# Reshaping a helical minibinder against a Chloroflexota lipoprotein

A glutamine sits on a short helix of the target, its amide able to both donate and accept hydrogen bonds. Around it lie prolines, tyrosines and several acidic residues. This surface belongs to a lipoprotein with a Yx(FWY)xxD motif from a Chloroflexota bacterium.

Target sequence: MHRRAPSRTSFSVTAVIAAVWLAGCTGAASPSPSPSPAAPSTAPSPSPSPSASPEASASPSASAAGETGNYEVKVGTSATVAKFLAGEDGKTLYVFKQDTANTSNCNGSCTQTWPPFTLDSGEKVTAGKGVTGKLTTFARADGTKQVAYNGAPLYYYAPDQKAGDVMGEGKGGVWFAATP

Starting binder: RRPYRYYRRLYRRLERYYRELRRESERVDDEDVRRFRERVDRLYRRLERMVRRLGFGSEEARRELIREGFRLVDAMERLLRSIRRERRRQRRR

Here is the predicted structure of the unmutated complex.
Amino acid sequence: MHRRAPSRTSFSVTAVIAAVWLAGCTGAASPSPSPSPAAPSTAPSPSPSPSASPEASASPSASAAGETGNYEVKVGTSATVAKFLAGEDGKTLYVFKQDTANTSNCNGSCTQTWPPFTLDSGEKVTAGKGVTGKLTTFARADGTKQVAYNGAPLYYYAPDQKAGDVMGEGKGGVWFAATP
Amino acid sequence: RRPYRYYRRLYRRLERYYRELRRESERVDDEDVRRFRERVDRLYRRLERMVRRLGFGSEEARRELIREGFRLVDAMERLLRSIRRERRRQRRR
């Protein structure tokens, strides 16, 4: 009878330490509520645009097919980024210019502003219409599986509030909507 | 079929990071670390109660999850910095 001692769970500490490096002064969006020096993209003003949102075409019920363990990455569109990858709930996916193939340099608190697109145990990702690159996964330092597109790790931008938002485009000069 | 998968996973990720950081903070015997941990605990419990009570169904609840999530992250960054400061002091022995 073999005895295994797989009780070492070292996946958490080192990943957390590395991520704080990015939350410092270098280009991660400041979590401070004070207005940073204007990035090229302005935060949308809190103006109460009572714009009729006639988006009958934005039906969330279509996403039910992706909740059973296979999640389809789709092509989204917006006025400012013509085509981009869209993930869960139609949310825009981004790449981090400082990442390398299958390696994330956004860890710890960085992931709160830029949540990684990850899979739960037993989940798979599939390419929807127009998604011609390769979707793969890699293990983050904390053991979670992050999706990559052509080797580039994928993230959301937490301030994006709905499908089609691309508020993370150009942030810090290092964050960009992933394109198909 | 579970709607709002993005927001459910956002909350789960916050919870995981909180638990890992809290455990790490408990390994450091320092008064500043303890005070930052207590604030992080209060903010996390507030976020947890809000999610349990409101879920993700309304746009206002989802917006509040993001806002309270940022407050929690800011507090966790301060806690992490305090841990690193104390560990550097301990390594100089």

Every structure and outcome here reflects how a computer model saw the interface, and none was measured at the bench.

The starting minibinder, 93 residues long and rich in arginine, could not be placed on the target with confidence. Each design was made from the baseline, the best sequence up to that point, and compared with it. All changes refer to binder residues.

## 1. Y7N and L80A

Y7 in the first helix became asparagine, and L80 in the third became alanine. Neither original residue had a known partner on the target. The design scored below the baseline and was dropped. Its placement stayed uncertain. Both changes removed hydrophobic bulk, which may have cost packing, but their effects could not be separated.

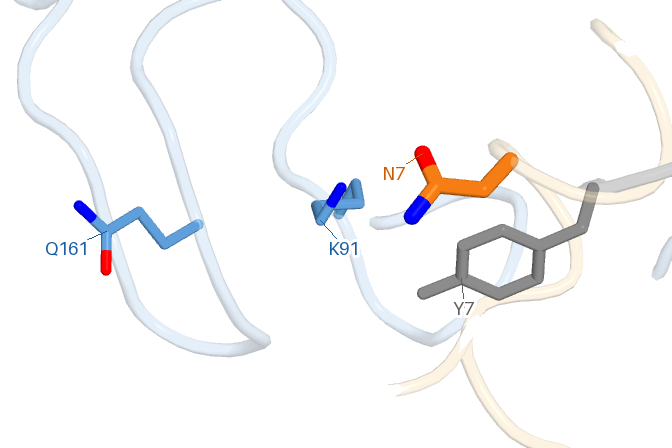
Y7N near target K91 and Q161, with the old side chain in gray, the new one in orange and target residues in blue. In every panel, a dashed line is a polar contact in that particular model; some don't hold up in repeat predictions, and the text doesn't count them.

## 2. E24P

Proline replaced E24, a first-helix glutamate with no established contacts. The change was predicted to be damaging and was not kept. No reliable pose emerged. Proline lacks the backbone NH that a helix uses for hydrogen bonding, so it may have disturbed the binder's own fold.

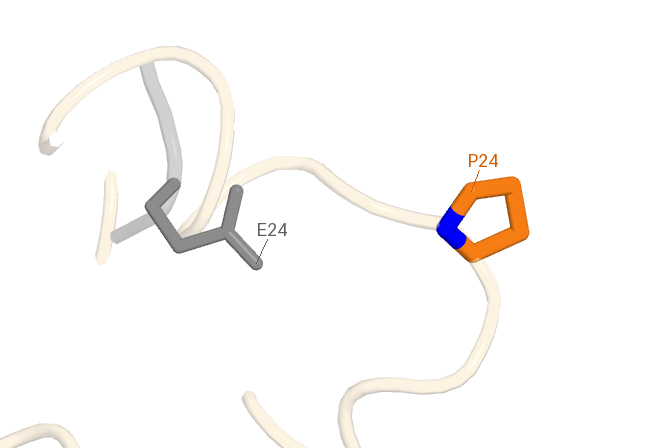
E24P, with the old binder overlaid on the new pose and no target residue near enough to draw.

## 3. R2P

R2, in the binder's N-terminal loop and without a defined partner, became proline. Computed binding went down, and the arginine stayed. Loops usually accommodate proline better than helices do, but with the complex still unresolved, no contact could account for the loss.

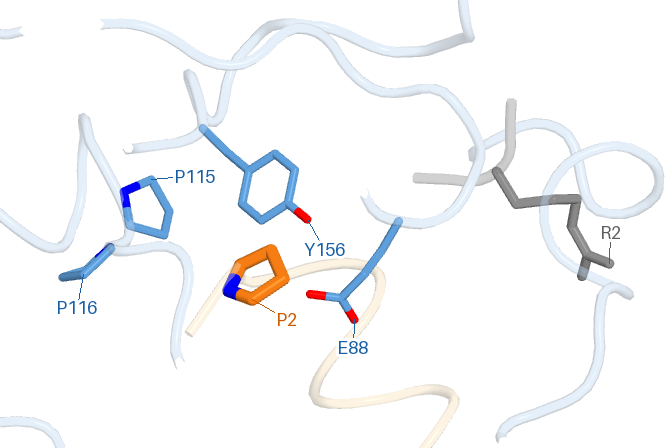
R2P near target E88, P115, P116 and Y156, with the old binder superimposed on the new pose.

## 4. R2L

The same unplaced arginine was changed to leucine. This was predicted to impair binding, so the baseline stood. Docking remained ambiguous. Since a rigid residue and a flexible hydrophobic one both fell short, the lost positive charge was a possible common cause.

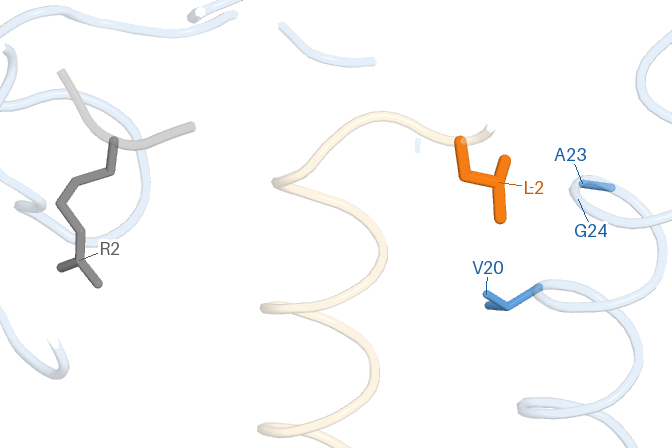
R2L beside target V20, A23 and G24, with the old binder overlaid on the new pose.

## 5. R13W

R13 in the first helix, whose contacts were unknown, was exchanged for tryptophan. Predicted binding was reduced, and the change was discarded. The large indole ring offered more surface for packing, yet the binder found no definite position.

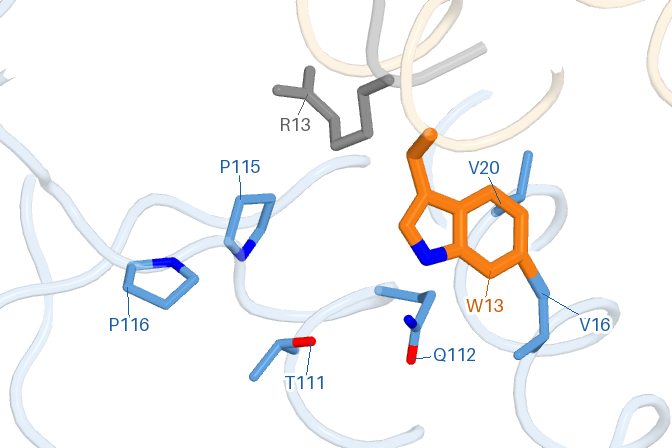
R13W among target V16, V20, T111, Q112, P115 and P116.

## 6. Y6V and R13Y

Two first-helix residues without assigned partners changed together, Y6 to valine and R13 to tyrosine. The pair scored below the baseline and was set aside. The pose was still doubtful. Valine's weak helix preference, the missing ring at position 6 or the missing charge at 13 could each have contributed.

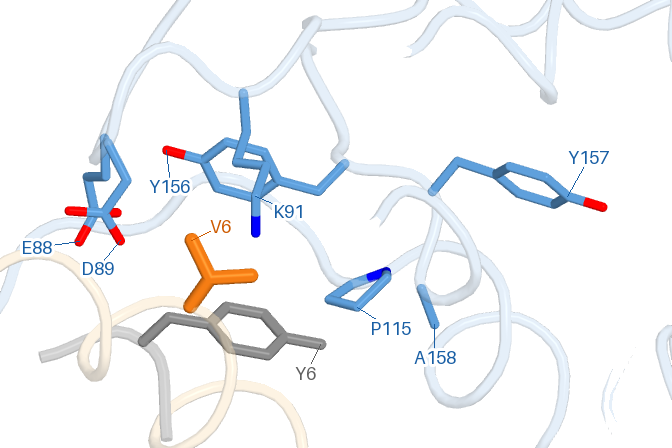
Y6V with target E88, D89, K91, P115, Y156, Y157 and A158.

## 7. R5Y and R8H

In the first helix, R5 became tyrosine and R8 became histidine. Neither arginine had a dependable contact. Computed binding fell, and both were retained. The variant had no settled pose, so any explanation was tentative, though losing positive charge might matter against acidic target residues.

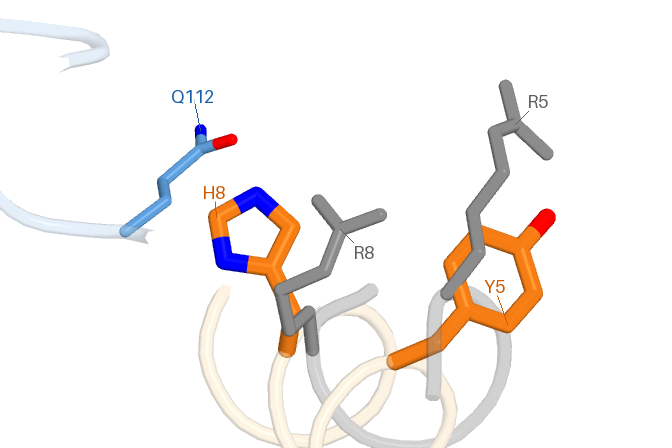
R5Y and R8H with target Q112, the old binder laid over the new pose.

## 8. R1A and R5L

Alanine replaced R1 in the terminal loop, and leucine replaced R5, both without known partners. The combination was predicted to be damaging and went no further. The binder again lacked a trustworthy placement. Both designs that removed R5 had now lost ground, but each carried a second change.

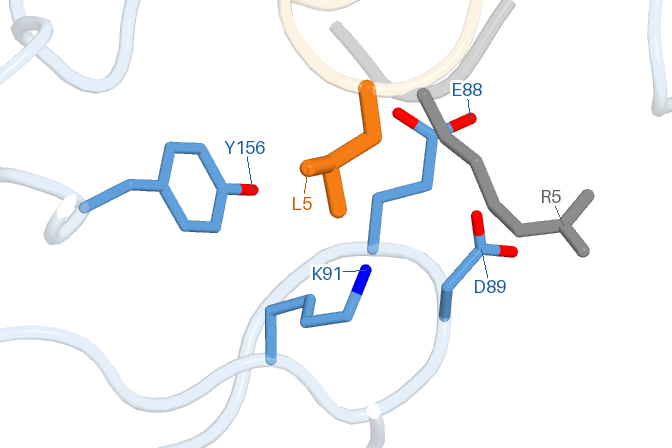
R5L near target E88, D89, K91 and Y156, with the old binder superimposed on the new pose.

## 9. F70Q

F70, a third-helix phenylalanine with no defined target contact, became glutamine. The design scored below the baseline, so F70 stayed. The complex remained uncertain. Trading a hydrophobic ring for a polar amide may have removed useful packing surface.

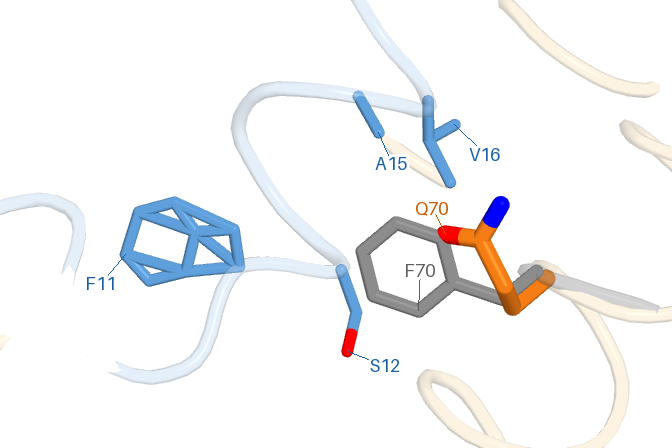
F70Q near target F11, S12, A15 and V16, with the old binder overlaid on the new pose.

## 10. R9Y and R84H

R9 in the first helix became tyrosine, and R84 in the third became histidine. Neither had an identifiable partner. Predicted binding was reduced, and the pair was rejected. With no credible pose to inspect, the decline could not be traced to either position.

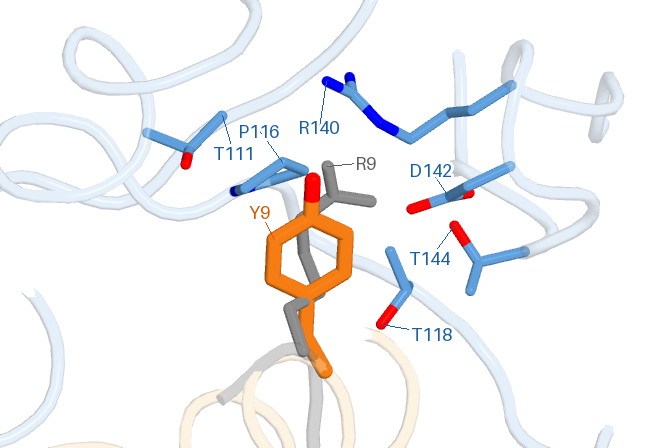
R9Y with target T111, P116, T118, R140, D142 and T144, the old binder laid over the new pose.

## 11. L14I

L14 in the first helix, its contacts undetermined, was swapped for its isomer isoleucine. Predicted binding was essentially unchanged, and the baseline kept leucine. I14 made no lasting contact with the target, consistent with a modest change of shape having little effect.

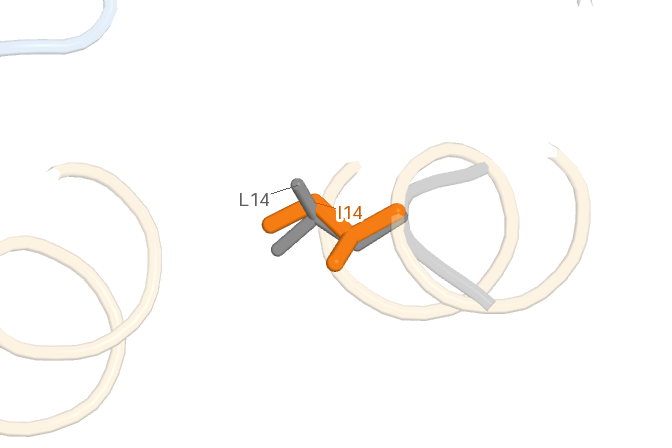
L14I, with the old binder superimposed on the new pose and no target residue within drawing range.

## 12. G69Y

G69 in the third helix had no side chain and no established contact. It was replaced by tyrosine. Computed binding went up sharply, and this design became the baseline.

Y69 packed against target Q112 and hydrogen-bonded to both its side chain and its backbone. Tyrosine pairs a broad ring with a hydroxyl, so it probably anchored the binder by covering the glutamine while satisfying its polar groups. Replacing a flexible glycine may also have steadied the helix. Because the change came alone, the gain belonged to this position.

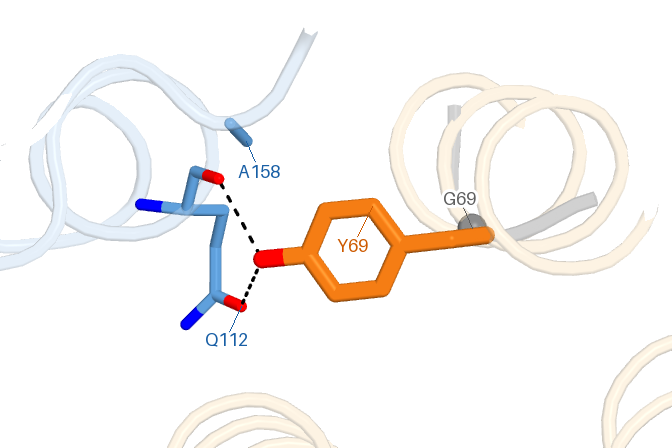
G69Y with target Q112 and A158, the old binder overlaid on the new pose.

## 13. E24K

E24, which had no persistent target contact in the new baseline, became lysine. The charge reversal was predicted to be tolerated, with no clear gain, and was not adopted. K24 likewise found no steady partner. The pose shifted, and binder E20 lost its packing on target W21. Position 24 thus seemed indifferent to the sign of the charge, in keeping with a backbone explanation for the earlier proline result.

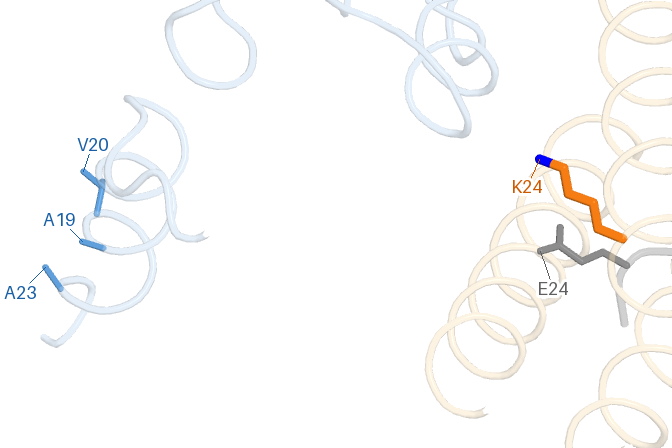
E24K near target A19, V20 and A23.

## 14. R13Q and R62K

R13 became glutamine, and R62 in the third helix became lysine. R13 had grazed target T111, Q112, P115, P116 and T118, while R62 had brushed Q161. The changes were predicted to impair binding and were left behind.

Q13 kept those light contacts except for T118, and K62 had no steady partner. The binder moved, again separating its E20 from target W21. Arginine's longer reach may have helped at either position, but such faint contacts did not clearly explain the drop.

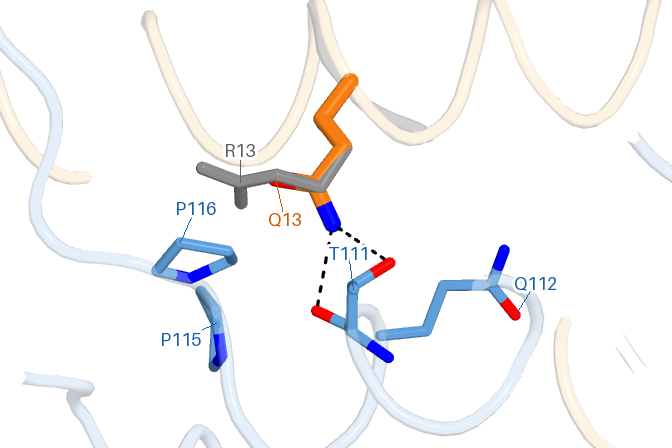
R13Q with target T111, Q112, P115 and P116, the old binder superimposed on the new pose.

## 15. R9K and L10I

In the first helix, R9 became lysine and L10 became isoleucine. R9 had formed salt bridges with target E88, D120 and E123 and a hydrogen bond to the T118 backbone. L10 had rested against target P115. The design scored far above the baseline and replaced it.

K9 gave up the D120 bridge, kept the other polar interactions and packed against target E67 and E88. I10 touched A158 as well as P115. As the pose shifted, binder R2 formed a salt bridge with E67, while binder R5 packed on E67 and hydrogen-bonded to the target's T68 backbone. The E20 contact with W21 vanished here too, suggesting it was dispensable.

These conservative changes may have seated the helix more snugly while preserving its charge pairing. Neither was tested alone, so they shared the credit.

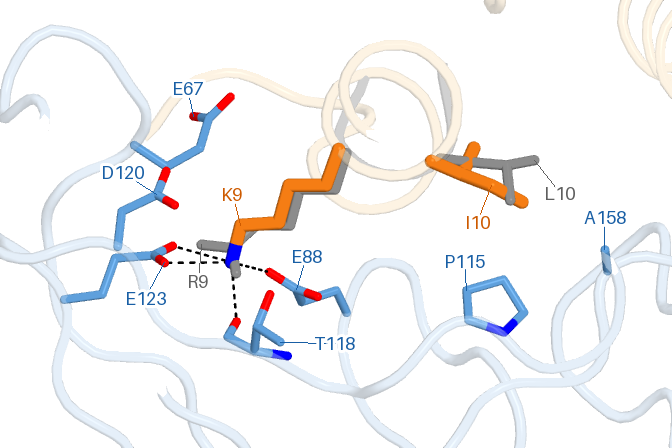
R9K and L10I with target E67, E88, P115, T118, D120, E123 and A158, the old binder laid over the new pose.

## 16. L14M and F70M

Methionine replaced both L14, which had lightly touched target Q112, and F70, which had packed against target T113, A158 and P159. Predicted binding was improved, and both changes were carried forward.

M14 still only skimmed Q112. M70 kept A158 and P159 but lost T113. In the adjusted pose, binder R5 gained a salt bridge to E88 and binder I66 packed on P159. The links from binder R2 to E67, R5 to the T68 backbone and Y7 to the Q161 backbone disappeared. Unlike glutamine, methionine kept position 70 hydrophobic, and its flexibility may have let the helix settle, although M14 could also have contributed.

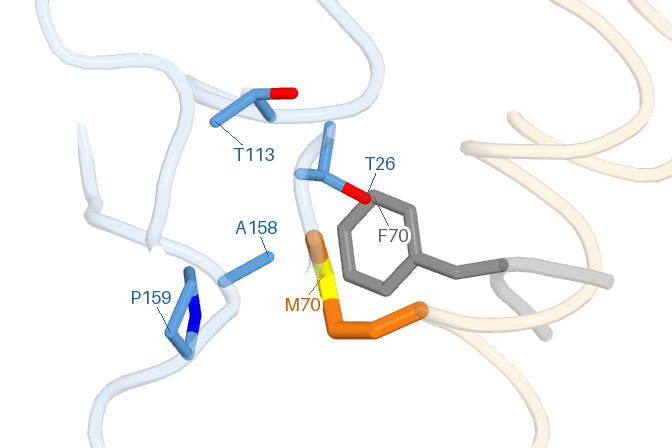
F70M among target T26, T113, A158 and P159.

## What the target wants from a binder

The best design combined R9K, L10I, L14M, G69Y and F70M. It scored far above the start and had a confidently predicted interface.

Final binder: RRPYRYYRKIYRRMERYYRELRRESERVDDEDVRRFRERVDRLYRRLERMVRRLGFGSEEARRELIREYMRLVDAMERLLRSIRRERRRQRRR

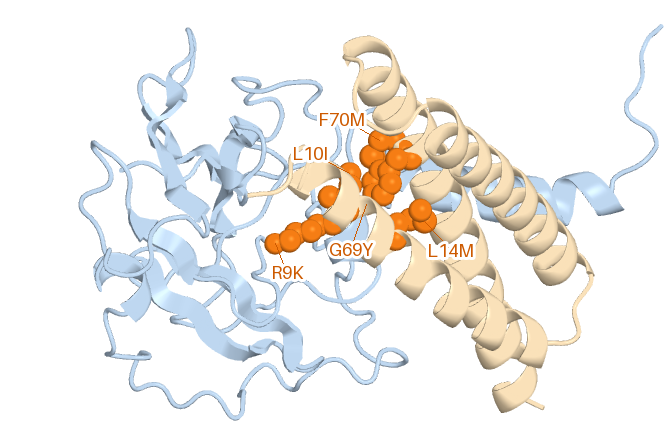
The final complex, with the target in pale blue, the binder in pale orange and side chains that differ from the start as orange spheres.

The predictions favor tyrosine at binder position 69, hydrogen-bonded to the backbone of target Q112 and packed against Q112 and A158. Hydrophobic side chains completed that patch, with I66 on P159 and Q161, M70 on A158 and P159, and V73 on Q112.

Along the first helix, they favor positive charges facing the target's acids. Binder R5 and K9 paired with E88 and E123, and R12 with D120. Binder I10 covered P115, while aromatic side chains flanked the charges: Y6 lay on E88, D89, K91 and Y156, Y7 on D89 and K91, and Y17 on G108, S109 and Q112. The backbone of binder residues 4 to 6 hydrogen-bonded to D89. Several of these positions were never varied, so their support was only structural.

The predictions argue against proline at position 24, glutamine at 70, and proline or leucine at 2, though all were tested before a reliable pose existed. They also suggest caution about removing R5, Y6, Y7, R13 or the positive charge at 9, mostly on the evidence of paired changes. Binder R13 packed on P116 and sat near the like charge of target R140, yet every design that replaced it scored lower.